A tryptophan set in a β-strand is the most distinctive residue of this site on a DUF695 domain-containing protein. Around it lie further strands and helices bearing both charged and hydrophobic side chains.

Target sequence: MGLFGSFKKKPEKKTWMVYQDMLGTKKMSVRVDTQYIDKDYKNTFYIKASYCDSSTDDLPDRAFLESLADLEEKALQEINKTFGDNIVFLGTATFGGGSYIIFASDLDVRWEDYVSSQIDKELIAGIYQNDHMGYYNQVLYPDHVRQAR

Starting minibinder, 75 residues: MKEFSESDEELLEMAEEAFAEIREEFEGGGDGVIEFDEDITDEQAKLFAKLLIVYILRHFDEDDERIYIDIKASD

A model of the two together, with the target as the first chain:
């Protein structure tokens, strides 16, 4: 009862945004946590799950998106168990044959090894070291998306 | 304005209904806001965004449409 509705008595409404846009000629779908717009984390970590080869302009079907939701849930549980609030979830981007689950952290982590051993050895994992929210500001929540509101 | 449900099944129905309302109102694209009547947690907003994007992707699979949907807690 009290937990529903008015989350917001804060001056800023911290919410999620969902959008579909173009990245070049490719359709891109994004979910992004907008609360991080003014935050700075040293590194960006990602996990990639593929639904088609990289040449596709199309987005995945519903079955893949549902399997991605299961993967995301597992990944978030394991990451929280290991790192707690030291790694935060920023959102997801889906385009060009892959879906990317994006995290930020000030930690230096052997991320590919962690993902392979603790989550799923078949997943691609990568790091943008020292990008200081570059991926967030340029891919997940760029200026033109913020202004399209 | 929407009331957030504690049931995952009801959340899925709400996401489908919210998307249908946006599509009907905007006819294939545009800006929308889905605002919940009372406080929702970040986890609840994250879950709803995850469910909502599934419906957006399947219903806007046609070329050339752009859509931007804010999910907001009320007030």
């Amino acid at each position: 009862m009290g937990l529903f509705g008015s989350f917001k008595k804060k001056p800023e409404k911290k919410t999620w945004m969902v959008y579909q846009d173009m990245l070049g000629t490719k359709k891109m779908s994004v979910r992004v946590d907008t609360q991080y717009i003014d935050k700075d984390y040293k590194n960006t970590f990602y996990i990639k799950a593929s639904y088609c080869d990289s040449s596709t302009d199309d987005l995945p079907d519903r079955a893949f998106l549902e399997s991605l939701a299961d993967l995301e849930e597992k990944a978030l549980q394991e990451i929280n168990k290991t790192f707690g609030d030291n790694i935060v979830f920023l959102g997801t981007a889906t385009f060009g044959g892959g879906s990317y689950i994006i995290f930020a952290s000030d930690l230096d982590v052997r991320w590919e090894d962690y993902v392979s051993s603790q989550i799923d050895k078949e997943l691609i994992a990568g790091i943008y070291q020292n990008d200081h929210m570059g991926y967030y500001n340029q891919v997940l929540y760029p200026d033109h998306v913020r202004q399209a509101r | 304005m929407k009331e957030f449900s504690e049931s995952d099944e009801e959340l899925l129905e709400m996401a489908e209904e919210a998307f249908a309302e946006i599509r009907e109102e905007f006819e294939g694209g545009g800006d929308g806001v889905i605002e919940f009547d009372e406080d929702i947690t970040d986890e609840q907003a994250k879950l709803f965004a995850k469910l909502l994007i599934v419906y957006i992707l399947r219903h806007f699979d046609e070329d050339d449409e752009r859509i931007y949907i804010d999910i907001k807690a009320s007030d």

All structures and binding changes here are computational predictions, not observations. Each round edits the best binder so far, called the parent.

Round 1 makes p.Asp31Pro in the binder's first strand. The starting design has no reliable placement on the target, so its contacts are unknown. The edited complex is predicted to be looser than the parent's. It cannot be placed either, leaving the result unexplained.

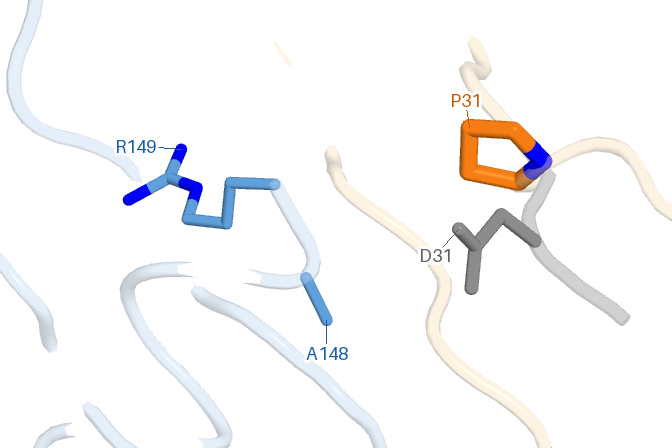
The p.Asp31Pro edit, with the old side chain gray, the new one orange, and target Ala148 and Arg149 blue. Throughout, dashed lines are the polar contacts of just the one model drawn; a bond that most other predictions lack is treated as absent in the text.

Round 2 makes p.Ile40Val + p.Ala73Glu, in a loop and the second strand, again without known contacts. With both applied, predicted binding is reduced. No trustworthy arrangement emerges to show why.

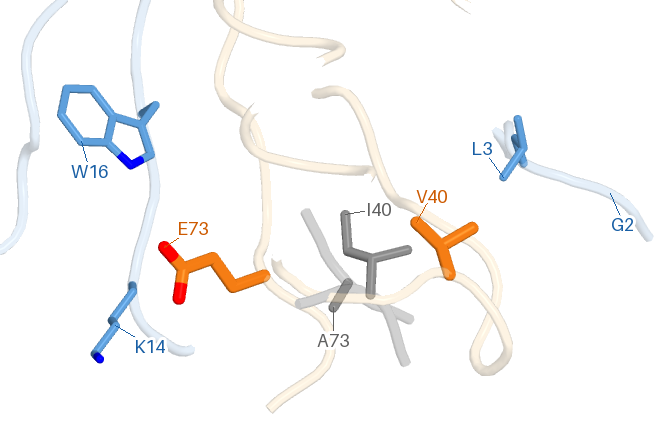
The p.Ile40Val + p.Ala73Glu edits with target Lys14 and Trp16, the old binder overlaid on the new pose.

Round 3 makes p.Ile53Glu in the second helix, where the isoleucine has no known partner. The modelled interaction is greatly reinforced, and this design becomes the parent. The binder now takes a definite position, with Glu53 resting against target Val18 and Arg31, hydrogen bonding to Ser29 and forming a salt bridge with Arg31. The carboxylate probably anchors the helix through polar bonds that isoleucine cannot make.

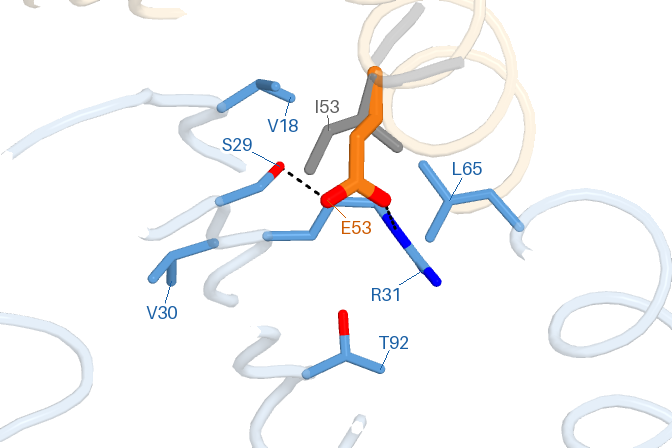
The p.Ile53Glu edit with target Val18, Ser29 and Arg31.

Round 4 makes p.Ser74Gln at a second-strand serine that touches target Lys10. Predicted binding is about flat, and the parent stays. Despite some shifts elsewhere, glutamine meets the same lysine, so its extra length apparently adds little.

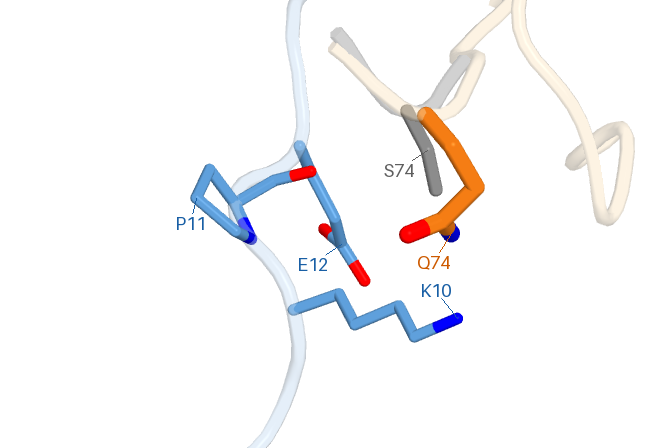
The p.Ser74Gln edit with target Lys10, Pro11 and Glu12.

Round 5 makes p.Ala49Val + p.Ala73Val. Helical Ala49 sits against target Trp16 and Arg31, while Ala73 pairs backbones with target Lys13. The complex is predicted to be far looser. Val49 keeps its neighbours, but Val73 only grazes the target, and binder Ile40 and Asp42 also lose their bonds to Lys13. A branched side chain at 49 may crowd the interface, though neither edit is tested alone.

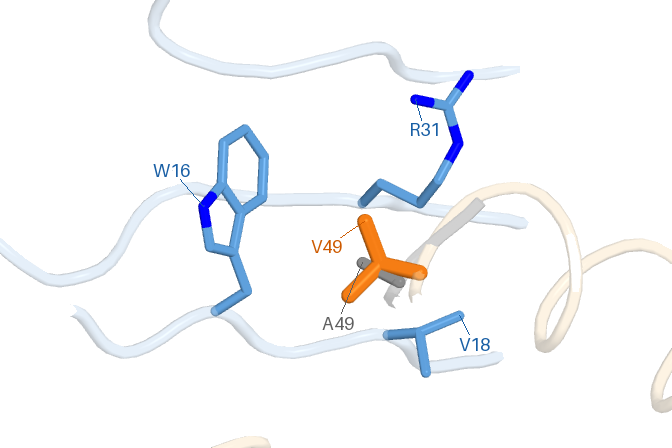
The p.Ala49Val edit with target Trp16, Val18 and Arg31.

Round 6 makes p.Tyr68Met in the second strand. The tyrosine lies against target Met17, Tyr19, Asp21, Val145 and Ala148, and hydrogen bonds to Asp21. With the edit applied, binding is expected to fall. Methionine keeps the hydrophobic partners but loses Asp21, suggesting that the ring and its polar tip both suit this patch.

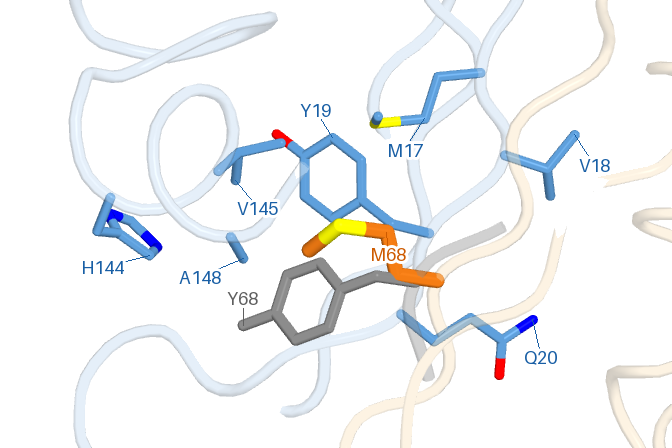
The p.Tyr68Met edit with target Met17, Tyr19, Val145 and Ala148.

Round 7 makes p.Ala49Leu + p.Ile69Arg. Ala49 faces target Trp16 and Arg31, and Ile69 pairs backbones with target Val18. The modelled interaction is severely undermined, and the binder no longer docks convincingly. Leucine may be too bulky beside the tryptophan, or arginine may disrupt the pairing strand.

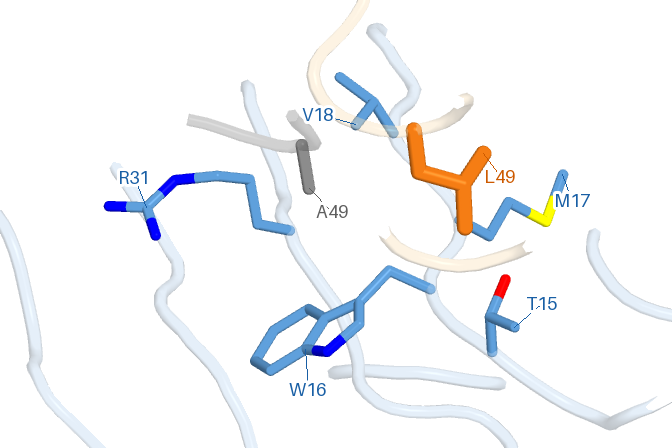
The p.Ala49Leu edit overlaid on the parent's pose, with target Trp16, Val18 and Arg31.

Round 8 makes p.Asp31Pro + p.Tyr68Ile. Asp31 just brushes target Ala148, while Tyr68 spans the patch around target Met17 and Tyr19. Predicted binding is down against the parent. Pro31 settles onto Ala148, but Ile68 retains only Tyr19. The shrunken contact at 68 is a plausible cause, in line with the methionine result.

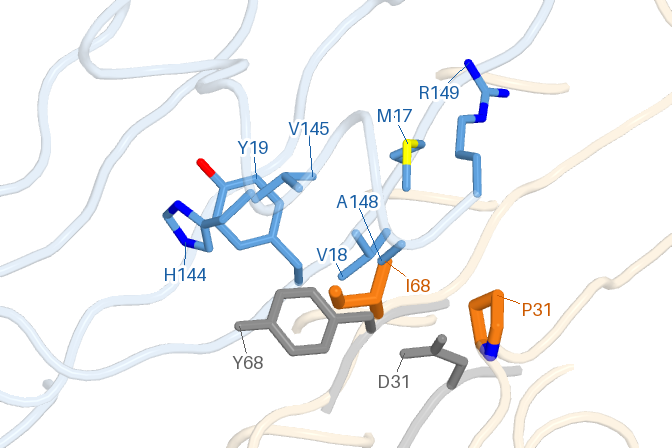
The p.Asp31Pro + p.Tyr68Ile edits with target Met17, Tyr19, Val145 and Ala148.

Round 9 makes p.Ile40Ala at a loop residue joined to target Lys13 by a backbone hydrogen bond. The complex is expected to be much looser than the parent's. Ala40 makes no lasting target contact. Since alanine has the same backbone, the larger side chain probably holds the loop in position for that bond.

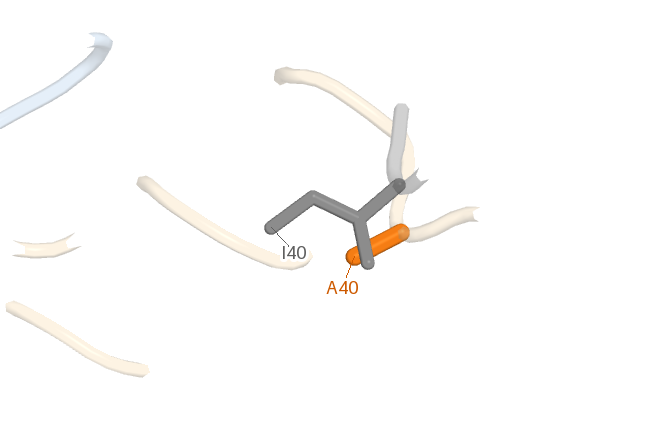
The p.Ile40Ala edit, with no target residue near enough to draw.

Round 10 makes p.Lys50Phe + p.Ala73Val. Helical Lys50 lies against target Arg31 and Ala69, and Ala73 pairs with target Lys13. With both applied, computed binding is reduced. Phe50 adds contacts with target Leu65 and Glu66, and Val73 keeps its pairing this time, but binder Ile40 loses its bond to Lys13. Lysine may suit the acidic target helix better, or valine may unsettle the loop.

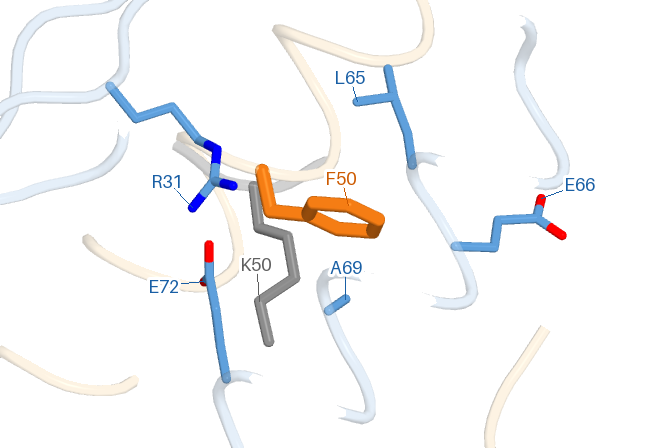
The p.Lys50Phe edit with target Arg31, Leu65, Glu66 and Ala69.

Round 11 makes p.Arg58Gln at a second-helix arginine that touches the like-charged target Arg62. The modelled interaction is essentially undisturbed, and the parent stays. Glutamine scarcely reaches Arg62, and binder Lys50 gains a salt bridge to target Glu72. Relief of repulsion may be offset by lost packing.

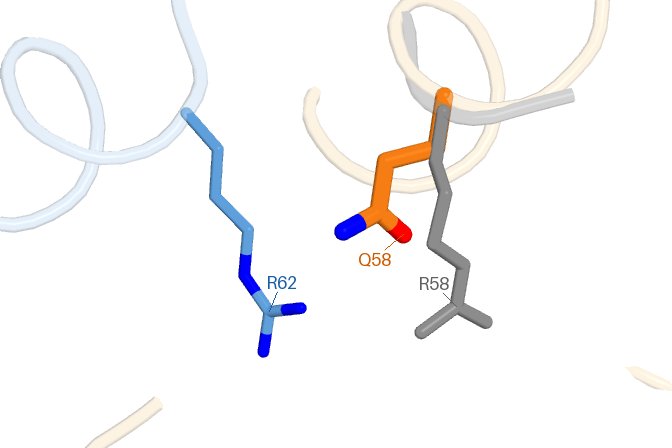
The p.Arg58Gln edit with target Arg62.

Round 12 makes p.Lys2Glu + p.Asp70Ile. Loop residue Lys2 has no regular partner, whereas second-strand Asp70 forms a salt bridge with target Arg149. Predicted binding is sharply down. Glu2 remains unengaged, Ile70 lies against target Thr15 and Met17, and binder Ile40 and Ala45 lose contacts. Hydrophobic packing seems a poor exchange for the charge pair, although Glu2 could contribute.

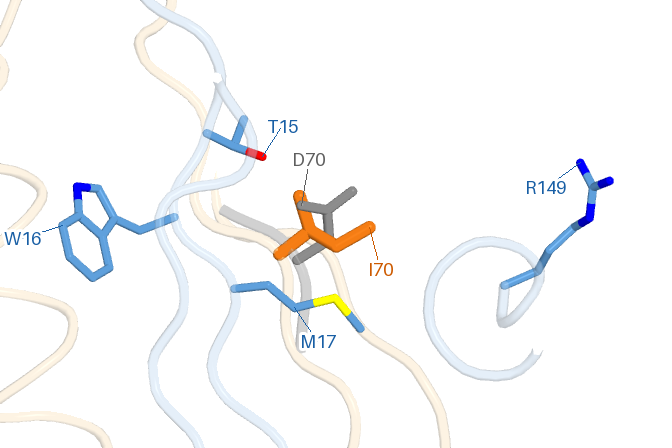
The p.Asp70Ile edit with target Thr15, Met17 and Arg149.

Round 13 makes p.Glu53Gly + p.Ile67Phe. Glu53 bonds to target Ser29 and Arg31, and second-strand Ile67 pairs backbones with target Gln20. The complex is predicted to be far looser, with no dependable binding position. Glycine is the likelier cause, as it removes the anchoring carboxylate and tends to destabilize helices.

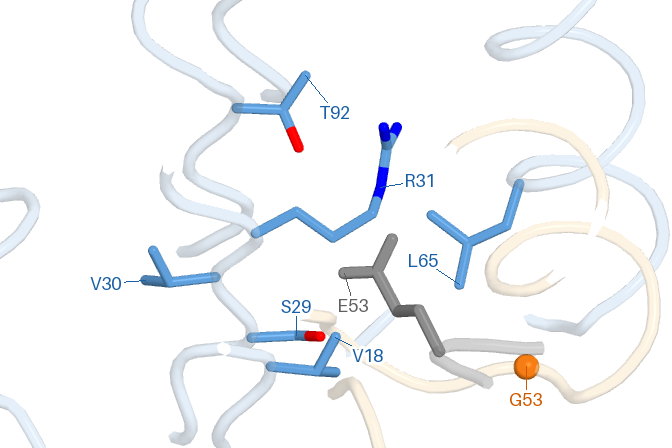
The p.Glu53Gly edit overlaid on the parent's pose, with target Val18, Ser29 and Arg31.

Round 14 makes p.Ile71Val in the second strand. Ile71 forms backbone hydrogen bonds with target Thr15 and Trp16 and leans on the tryptophan. With the edit applied, predicted binding is reduced. Valine keeps the hydrogen bonds but loses the packing, and binder Lys46 parts from target Leu76. Isoleucine's extra carbon appears necessary to reach Trp16.

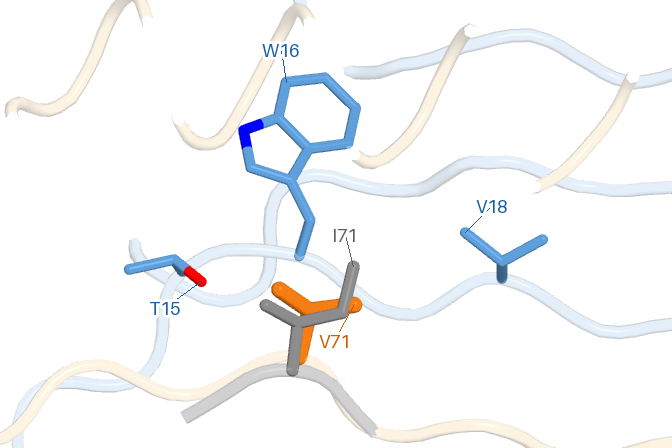
The p.Ile71Val edit with target Thr15, Trp16 and Val18.

Round 15 makes p.Lys46Arg + p.Ile67Phe. Helical Lys46 lies across target Trp16, Leu76 and Phe89, and Ile67 pairs with target Gln20. The modelled interaction is reinforced, and both edits pass into the parent. Arg46 keeps the packing and adds salt bridges to target Glu72 and Glu73. Binder Lys50 also bridges to Glu73, though binder Glu43 now sits near that like charge. Phe67 preserves the backbone pairing. Arginine's longer, broader charged group probably helps, but its share is not isolated.

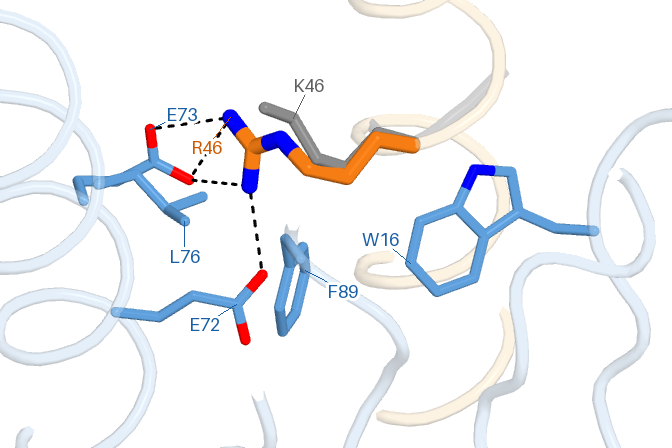
The p.Lys46Arg edit with target Trp16, Glu72, Glu73, Leu76 and Phe89.

Round 16 makes p.Val54Ile + p.Asp70Lys. Helical Val54 lightly touches target Leu65, and Asp70 bridges to target Arg149. Computed binding is down against the parent. Ile54 meets target Glu66, Lys70 bridges to target Glu12, and binder Ala73 loses its pairing with target Lys13. The reversed charge may pull the strand out of alignment.

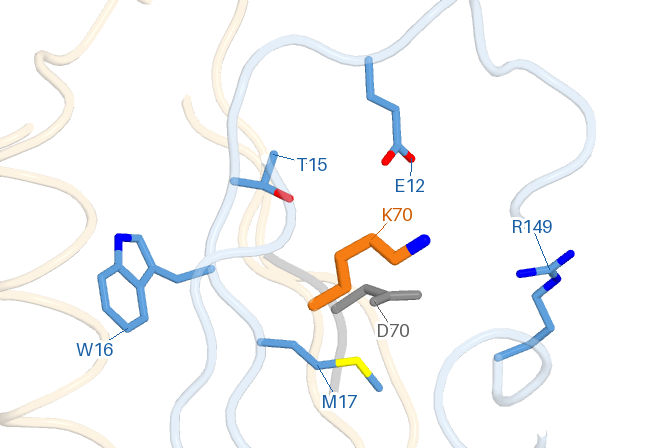
The p.Asp70Lys edit with target Glu12, Thr15 and Arg149.

Round 17 makes p.Asp8Glu + p.Glu35Leu, in the first helix and first strand, where neither residue consistently touches the target. The complex is predicted to be tighter, and both edits are kept. Glu8 stays unengaged, while Leu35 rests against target Glu12. Binder Asp31 and Lys72 gain contacts with target Arg149 and Lys13, respectively. Replacing an acid near Glu12 with a neutral side chain is the likelier explanation, though Glu8 may help indirectly.

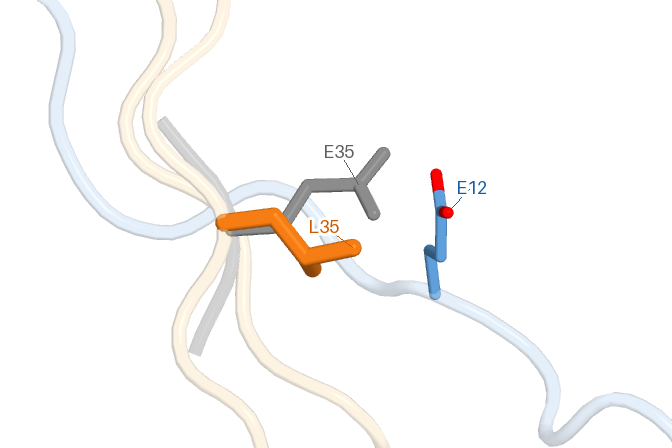
The p.Glu35Leu edit with target Glu12.

The best design carries p.Asp8Glu + p.Glu35Leu + p.Lys46Arg + p.Ile53Glu + p.Ile67Phe. It has a confidently modelled interface and is predicted to bind far better than the start.

Final sequence: MKEFSESEEELLEMAEEAFAEIREEFEGGGDGVILFDEDITDEQARLFAKLLEVYILRHFDEDDERFYIDIKASD

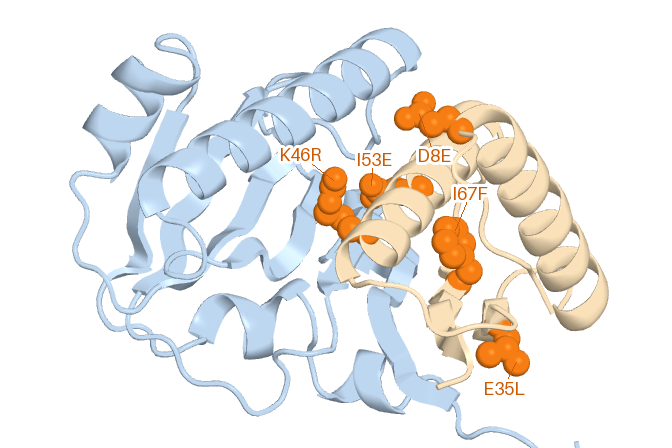
The final complex, with the target pale blue, the binder pale orange and side chains differing from the start as orange spheres.

The predictions favor a binder that pairs a strand with the target's Lys13 to Gln20 stretch and lays a helix alongside. On that helix, they favor glutamate at 53 for target Ser29 and Arg31, the clearest single gain. Paired edits also point to a small residue at 49 beside target Trp16, and to long, positive side chains at 46 and 50 facing target Glu72 and Glu73.

On the binder's strands, they favor tyrosine at 68, isoleucine at 71 and, less certainly, leucine at 35, alanine at 73 and aspartate at 70, whose final partner is target Lys14. Changes to avoid are trimming binder Ile40 or Ile71, replacing the ring at 68 and, probably, adding bulk at 49 or removing the acids at 53 and 70.